The target was the DUF5590 domain-containing protein from Priestia taiwanensis: MYYYIMNSKIPNETEALNRAKQEANITEVYSTNYYHGTCAKERENCSGETNAYTVFIGADNEDAEVIVFIPEEGGEAVSVKKDEGITEEKALSLVTAHDDVAEMKSIRLGIDVHNRPIWEFTFVDTRGLLTYRQVIFKTGELSSRYALPK
The starting binder was a nanobody, numbered sequentially along the chain as shown: QVQLVESGGGLVQAGGSLRLSCAASERTSLLLRYGWFRQAPGKEREFVAAIIWVKGKTDYADSVKGRFTISRDNNKNTISLQMNSLKPEDTAVYYCAASSRLSRDTREEAFQHWGQGTQVTVSS

Here is the predicted structure of the unmutated complex.
């Protein structure tokens, strides 16, 4: 009996790009990133697992700049136009105004547990705690916040 | 890696003005604070000015207050230093620096990224 083992060597990024072209009509890719969601502990009812996404930023067939989230393990792709949400700079200003940021570690586009595009900030706060903060991409609403204990 | 590139240095007469610019090589939203330092021959590098990118909060060394202005240009992702009423004592290599921290500490150690410097010479 022969399984599909030989064909499973197709890179995930290549398969994700094909989905982005077919499902979101992306025609030009400016950047490719990866996002694996951070599951807040008990408060978000996570089993400790979240989907991983390949994230493309590029242009669609109408020359609109788009962000496309392709789940690594099956499921619906999510696509949004970049101008439908807040900018990274605006999201940064909201986070630094609301949270006690001491040192910024990363800023990523992602998807939350409710399948909404987000900006995710990772920073050390003024108490020295590594903190994850999500901001809803379309609205700028500050959402999930989780600080790791020391 | 983030690369910072200074420009705008040169020779100017005392009392004159010069504008320095600092450009980052790539997106730098992780960099929350930018600064300018300078080093004259035979002296240690000293703080000149700093700005917190998002809020525009500025800090200046006493020796340059009222004469120098640090500013940002969000559209070009650049930081500028406008230097007016220049004195021969301002002659130095000027360095752009950046930090991922919001500390207002003006020591070199507070900044993690540095440019190669641009020469400013003020003739008397």
Every structure and every effect on binding discussed here was computed from models, not measured, and should be read as a prediction.

The first mutant carried two substitutions in CDR3, Ser100→Ile and Arg101→Phe. Together they are expected to reduce affinity sharply, so the starting nanobody remained the working design. In it, Ser100 hydrogen-bonded to target Glu103 and paired backbone to backbone with target Met104, while Arg101 formed a salt bridge with Glu103. The model did not settle on a reliable placement for the mutant. Neither new side chain can replace the polar and charged contacts to Glu103, which probably contributed to the loss.

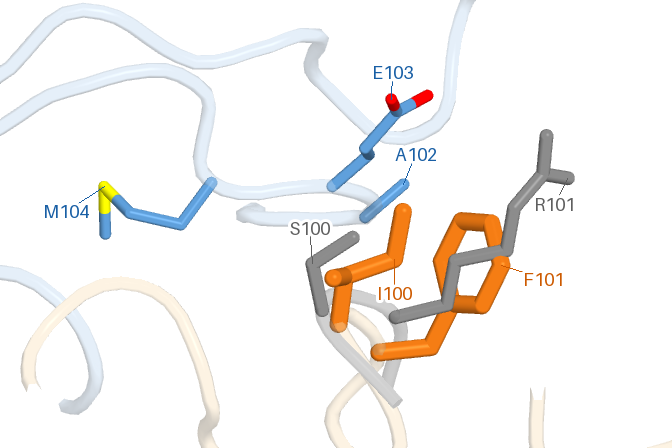
Ser100→Ile and Arg101→Phe near target Ala102, Glu103 and Met104, with the old side chains in gray, the new ones in orange and the target's residues in blue. These views use one predicted model apiece and draw its polar contacts as dashes; only those that persist from model to model count as bonds in the text.

In the next mutant, Leu102→Lys was made alone in CDR3. This substitution is expected to reduce affinity by a large margin, and it was not kept. Leu102 had rested against target Val101, and its backbone had bonded to that of Ala102. No dependable pose was obtained with lysine; exchanging a nonpolar side chain for a charged one beside valine may have been costly.

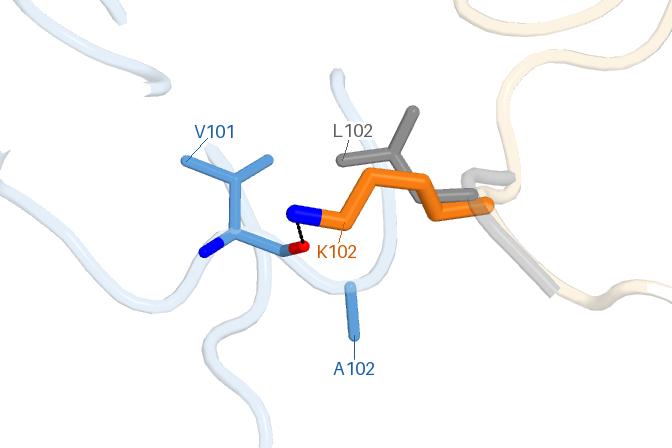
Leu102→Lys beside target Val101 and Ala102.

Three substitutions followed together: Leu32→Lys in CDR1, Lys55→Asn in CDR2 and Leu102→Phe in CDR3. A severe reduction in affinity is expected, and the working design stood. There, Leu32 packed against target Leu92 and Met104, Leu102 met Val101, and Lys55 made only slight contact with Thr96 and Ala97. The mutant's own contacts could not be read with confidence. Placing a charge at position 32, among nonpolar target side chains, is a likely contributor, but the three changes cannot be separated.

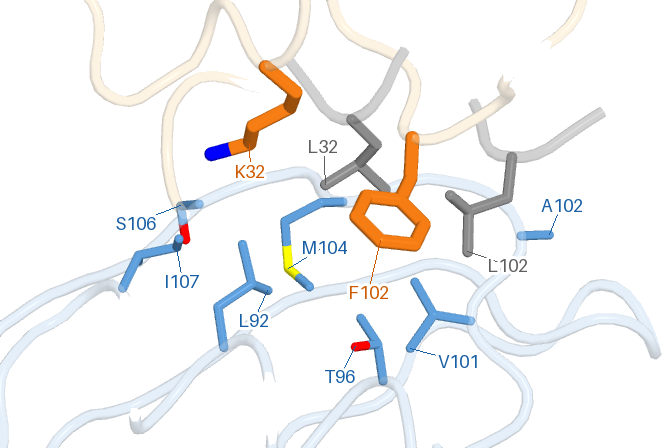
Leu32→Lys and Leu102→Phe, with target residues including Leu92, Met104 and Val101.

Ser29→Arg in CDR1 was then combined with Val54→Thr in CDR2. The pair is expected to reduce affinity greatly, and it was set aside. Ser29 had hydrogen-bonded to target Glu88, and Val54 had packed on Leu92 and Ser93. An arginine near Glu88 might have been thought favorable on charge alone, yet the model gave no trustworthy arrangement. The contacts therefore do not explain the result, nor show which substitution was responsible.

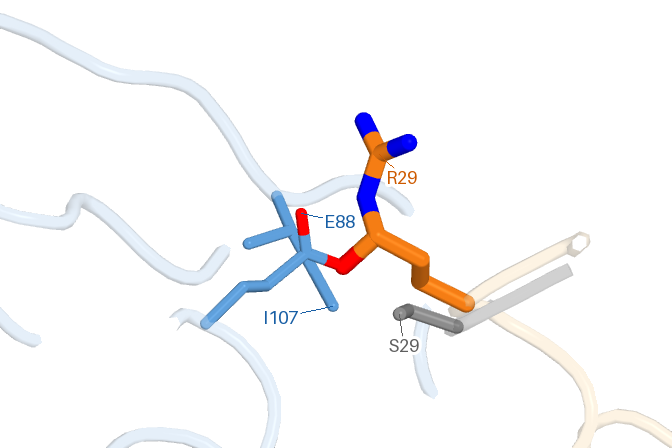
Ser29→Arg near target Glu88 and Ile107.

The following mutant joined Leu30→Arg in CDR1 to Lys55→Leu in CDR2. Affinity is expected to be much reduced, leaving the working design as it was. Leu30 had lain against target Lys105, Ser106 and Ile107, whereas Lys55 had contributed little. Although the new pose was unreliable, repulsion between Arg30 and the like-charged Lys105 offers a plausible reason.

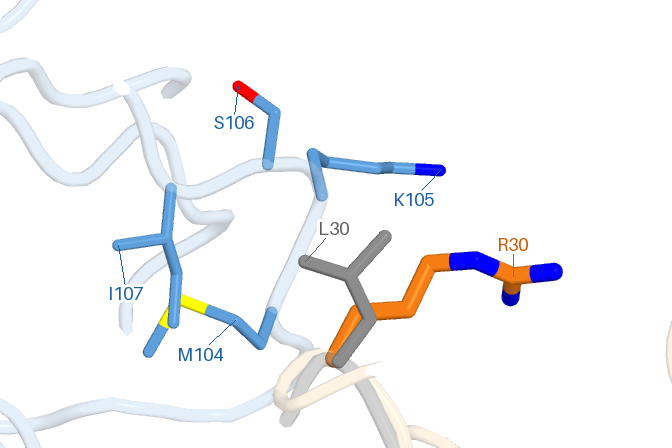
Leu30→Arg near target Met104, Lys105, Ser106 and Ile107.

A single substitution in CDR1, Ser29→Asn, came next. It is expected to enhance affinity, and the mutant became the working design. Asn29 preserved the hydrogen bond to target Glu88 and the packing against it, and also reached Leu92. The larger polar side chain probably helped by extending the contact without giving up the bond.

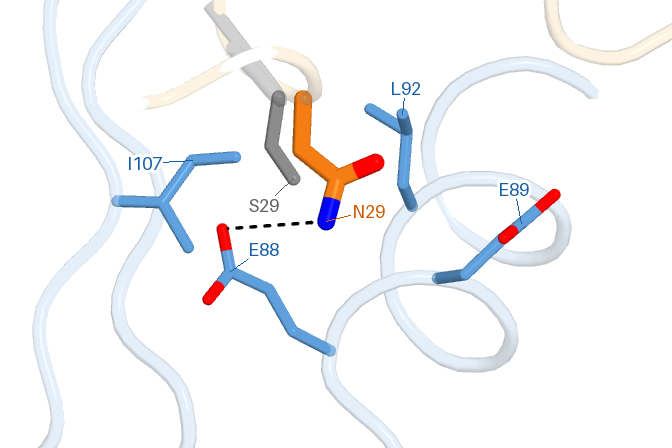
Ser29→Asn near target Glu88, Glu89, Leu92 and Ile107.

With Asn29 in place, Leu102→Arg was tested alone. This change is expected to reduce affinity strongly, and it was not carried forward. The arginine side chain gained a hydrogen bond to the backbone of target Thr96 and packed on that residue, while the backbone pairing with Ala102 survived. However, the contact with Val101 disappeared, and binder Leu32 no longer packed on Leu92. Lost nonpolar contact may have outweighed the new polar one.

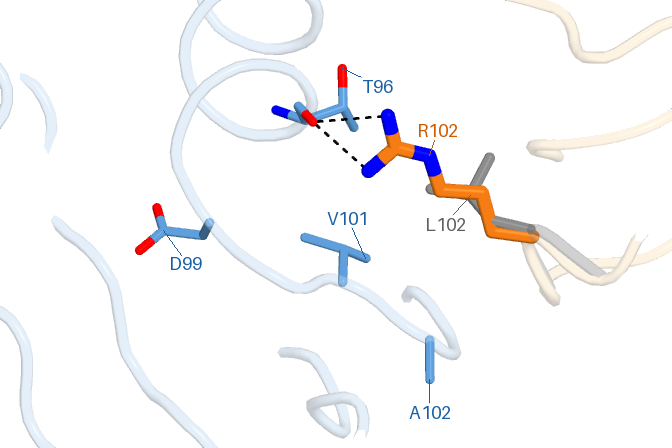
Leu102→Arg near target Thr96, Asp99, Val101 and Ala102.

Asn29→Gln and Leu102→Ile were introduced together in the next mutant. They are expected to reduce affinity, though less drastically than the arginine just described, and the working design was retained. Gln29 still touched target Glu88 but lost the hydrogen bond and the contact with Leu92. Ile102 kept both contacts made by Leu102, while Val54 lost its packing on Ser93. The missing bond at position 29 is a reasonable suspect, though the pair was never split.

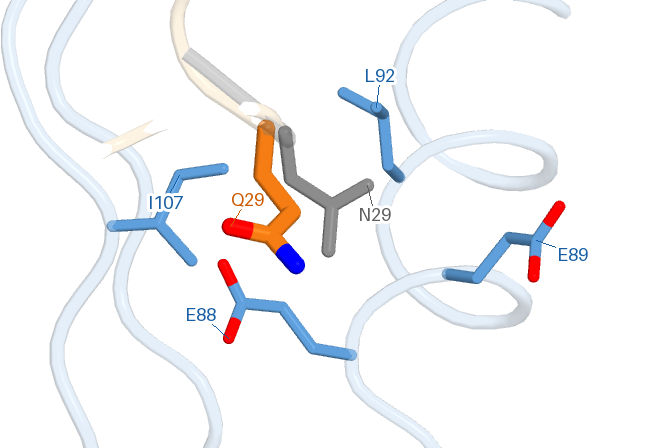
Asn29→Gln near target Glu88, Glu89, Leu92 and Ile107.

Another mutant combined Asn29→Leu, Val54→His and Leu102→Trp, one substitution in each CDR. It is expected to have far lower affinity than the working design, which was left unchanged. No confident placement emerged for any of the three. Leucine's nonpolar side chain cannot reproduce the hydrogen bond from Asn29 to target Glu88, a probable part of the loss; the shares of His54 and Trp102 remain unknown.

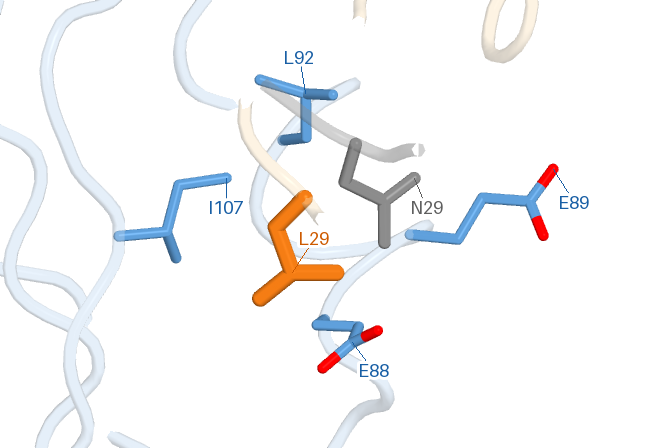
Asn29→Leu near target Glu88, Glu89, Leu92 and Ile107.

Ser100→Arg, in CDR3, was examined by itself. Affinity is expected to stay essentially unchanged, and the substitution was not adopted. The backbone pairing with target Met104 persisted. The hydrogen bond to Glu103 was lost, but the arginine side chain formed one to the backbone of Lys105, and this exchange of one polar contact for another may account for the even result.

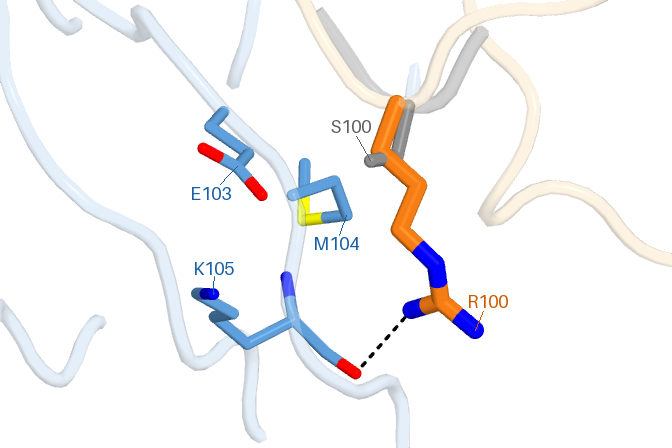
Ser100→Arg near target Glu103, Met104 and Lys105.

Three CDR1 substitutions, Arg27→Pro, Asn29→Ser and Leu32→Gly, were then made at once. The expected effect is a marked reduction in affinity, and the mutant was rejected. Arg27, which had formed a salt bridge with target Glu88 in the starting nanobody, made no steady contact in the working design. Leu32, by contrast, packed on Leu92 and Met104. Glycine has no side chain with which to do so, a likely source of some of the loss, although the pose itself was uncertain.

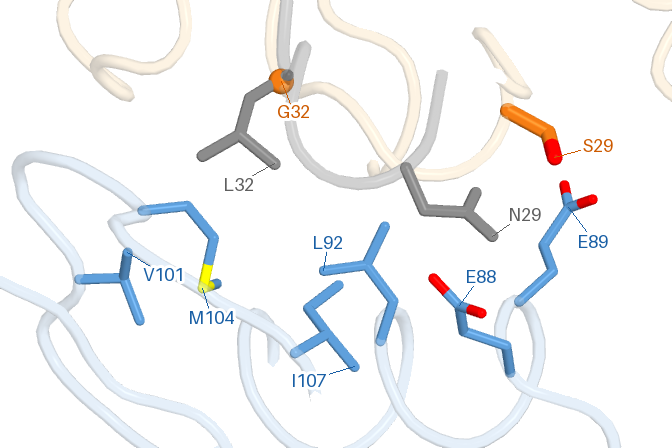
Asn29→Ser and Leu32→Gly laid onto the earlier design's pose, near target residues including Glu88, Leu92 and Met104.

Arg27→Pro and Leu32→Gly reappeared in the next mutant, this time with Leu30→Ala. Again affinity is expected to fall steeply, and nothing was carried forward. Leu30 had packed on target Lys105, Ser106 and Ile107, and Leu32 on Leu92 and Met104. Trimming both side chains probably removed much of this nonpolar surface, but no reliable pose was available to confirm it.

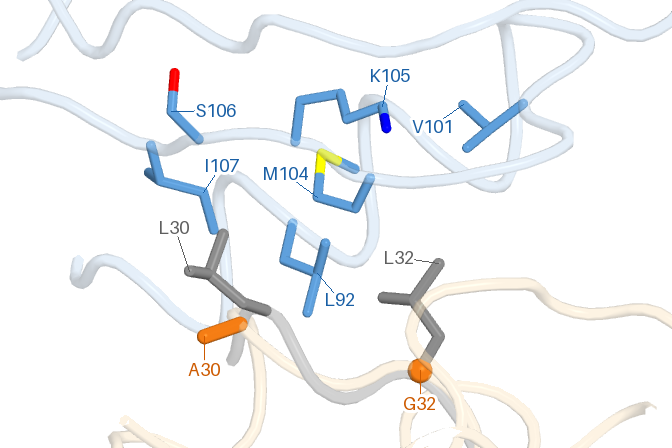
Leu30→Ala and Leu32→Gly laid onto the earlier design's pose, near target residues including Leu92, Met104 and Ile107.

At position 100, Ser100→Thr was tried alone. It is expected to make almost no difference to affinity, so the working design kept its serine. Thr100 retained the hydrogen bond to target Glu103 and the backbone pairing with Met104, as might be expected from two residues that share a hydroxyl group. Small packing gains by Leu30 on Met104 and Lys55 on Ala97 brought no predicted benefit.

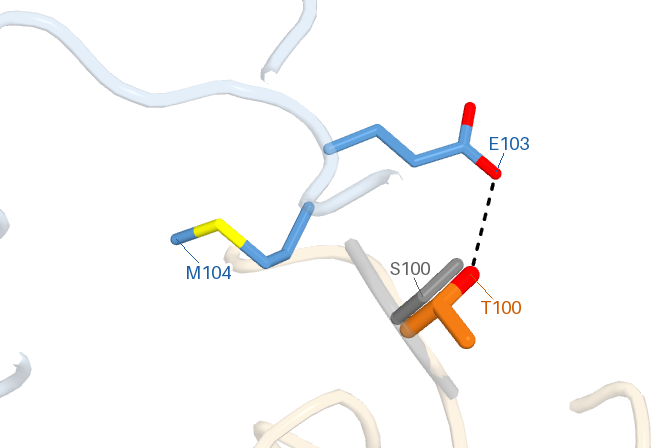
Ser100→Thr near target Glu103 and Met104.

Leu30→Val in CDR1 was paired with Arg104→Thr in CDR3. The combination is expected to enhance affinity, and it became the new working design. Val30 packed on target Met104, Lys105 and Ser106, exchanging Ile107 for Met104. Asn29 lost Leu92 but packed on Ile107 and hydrogen-bonded to its backbone. Position 104 made no steady contact before or after. The smaller valine may have given Asn29 access to Ile107, but the benefit cannot be assigned to either substitution.

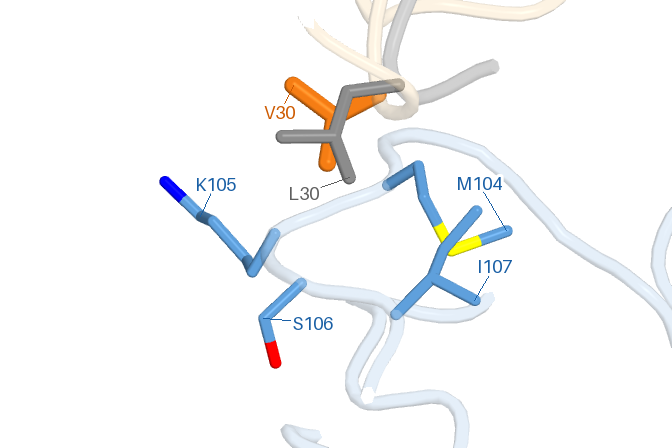
Leu30→Val near target Met104, Lys105, Ser106 and Ile107.

Leu102→Arg was then repeated alone in this new background. As before, it is expected to reduce affinity severely, and Leu102 was kept. The arginine maintained contact with target Val101 and the backbone pairing with Ala102, losing only the packing on Thr96. So modest a change in contacts does not explain so large a drop.

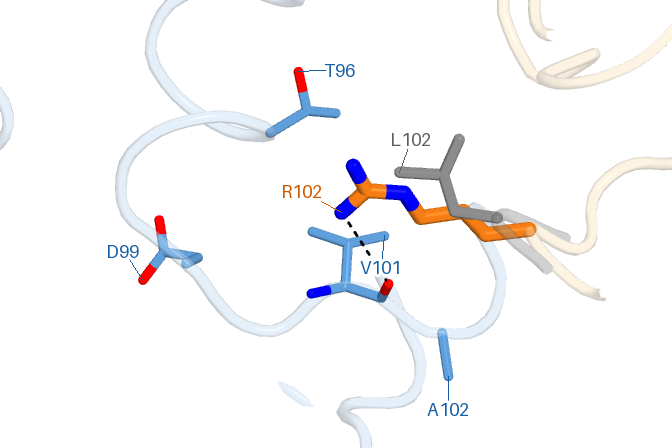
Leu102→Arg near target Thr96, Asp99, Val101 and Ala102.

The next mutant held Arg33→Leu in CDR1, Trp53→Arg in CDR2 and Leu102→Arg in CDR3. This set is expected to enhance affinity, and all three substitutions entered the working design. Trp53 had barely reached target Glu89; Arg53 formed salt bridges with both Glu88 and Glu89 and packed on Leu92, so opposite charge probably favored it. Arg102 touched Thr96, Val101 and Ala102, hydrogen-bonded to the backbone of Thr96 and kept its backbone pairing with Ala102. Asn74 and Gln112 gained contacts with Glu89 and Glu103, while Asn29 lost its packing on Ile107. Position 33 made no steady contact either way. Why Arg102 was accepted in this company but not alone remains unresolved.

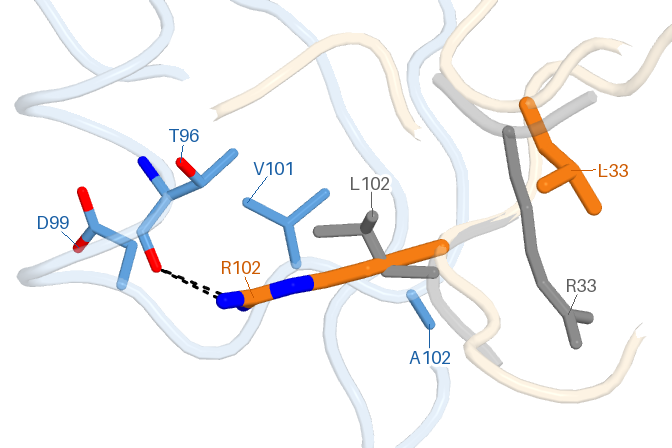
Arg33→Leu and Leu102→Arg, with target Thr96, Asp99, Val101 and Ala102.

Val30→Leu was next combined with Arg101→Gly and Arg102→Tyr. A large reduction in affinity is expected, and the working design was preserved. Leu30 returned to target Lys105, Ser106 and Ile107. Gly101 hardly touched the target, having lost the salt bridge to Glu103, and Tyr102 gave up the side-chain hydrogen bond to Thr96. Loss of the charged contact at position 101 is a probable factor, though not an isolated one.

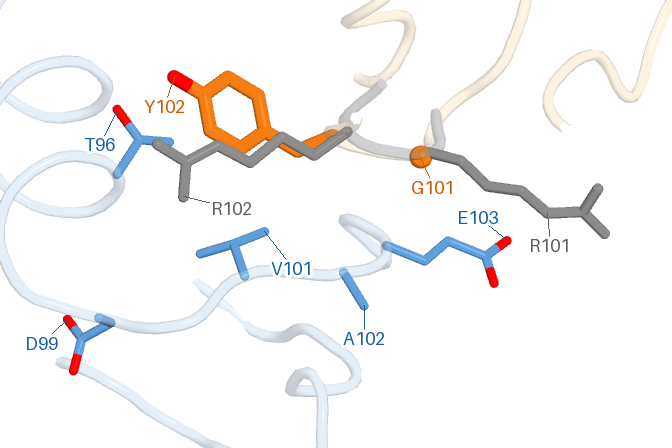
Arg101→Gly and Arg102→Tyr near target residues including Thr96, Val101 and Glu103.

A further mutant brought together Asn29→Ser, Val30→Phe and Arg53→Trp. It is expected to reduce affinity severely and was discarded. The working design had relied on Asn29 to bond with target Glu88 and the backbone of Ile107, on Val30 to pack against Met104, Lys105 and Ser106, and on Arg53 to bridge Glu88 and Glu89. The mutant's pose was not dependable, but tryptophan carries no charge to replace those salt bridges, which probably mattered.

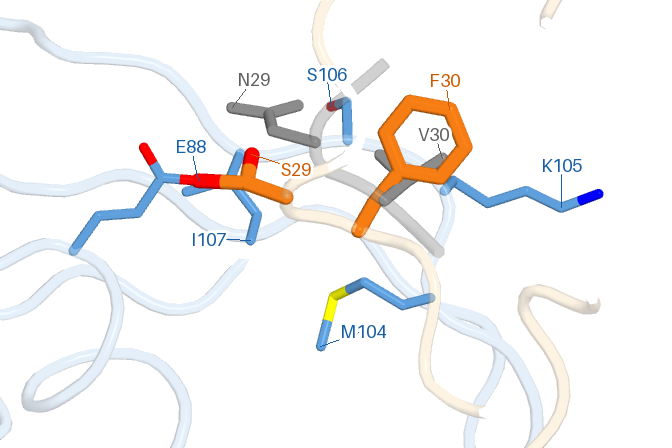
Asn29→Ser and Val30→Phe near target residues including Glu88, Met104 and Ile107.

The best design overall was therefore the mutant that introduced Leu33, Arg53 and Arg102, which also carried Asn29, Val30 and Thr104 from earlier rounds. Its affinity is expected to be far higher than that of the starting nanobody: QVQLVESGGGLVQAGGSLRLSCAASERTNVLLLYGWFRQAPGKEREFVAAIIRVKGKTDYADSVKGRFTISRDNNKNTISLQMNSLKPEDTAVYYCAASSRRSTDTREEAFQHWGQGTQVTVSS

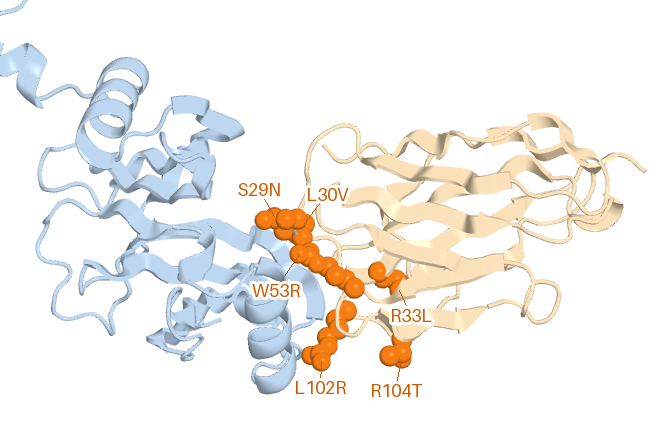
The whole final complex, with the target in pale blue, the binder in pale orange and the side chains that differ from the start as orange spheres.

Taken together, the predictions favor a binder that answers the target's acidic residues with polar or positively charged side chains and meets its nonpolar ones with compact hydrophobic groups. Around target Glu88 and Glu89, they favor asparagine at position 29, the one improvement seen in isolation, and arginine at 53, although that arrived with two other changes. Arg72 also bridged Glu89 but was never varied. Beside Leu92 and Met104, leucine at 32 is favored; lysine and glycine both accompanied large losses, always in combinations. Valine served well at 30, with the reservation that it came with Thr104, and at 54, where threonine and histidine appeared only in failing combinations.

Along the strand from Ala102 to Ile107, Arg101 appears valuable for its salt bridge to Glu103, since mutants with phenylalanine or glycine there fared badly, again alongside other changes. Position 100 is more forgiving: serine, threonine and arginine were predicted to be nearly equivalent, and all kept the backbone pairing with Met104. Position 102 depends on its surroundings. Leucine suited the earlier designs, and arginine was favored only when introduced with Leu33 and Arg53, so it should not be transferred alone. The predictions advise against placing positive charge at position 30, near Lys105, or at position 32, and against removing the side chains that reach Glu88, Glu89 and Glu103.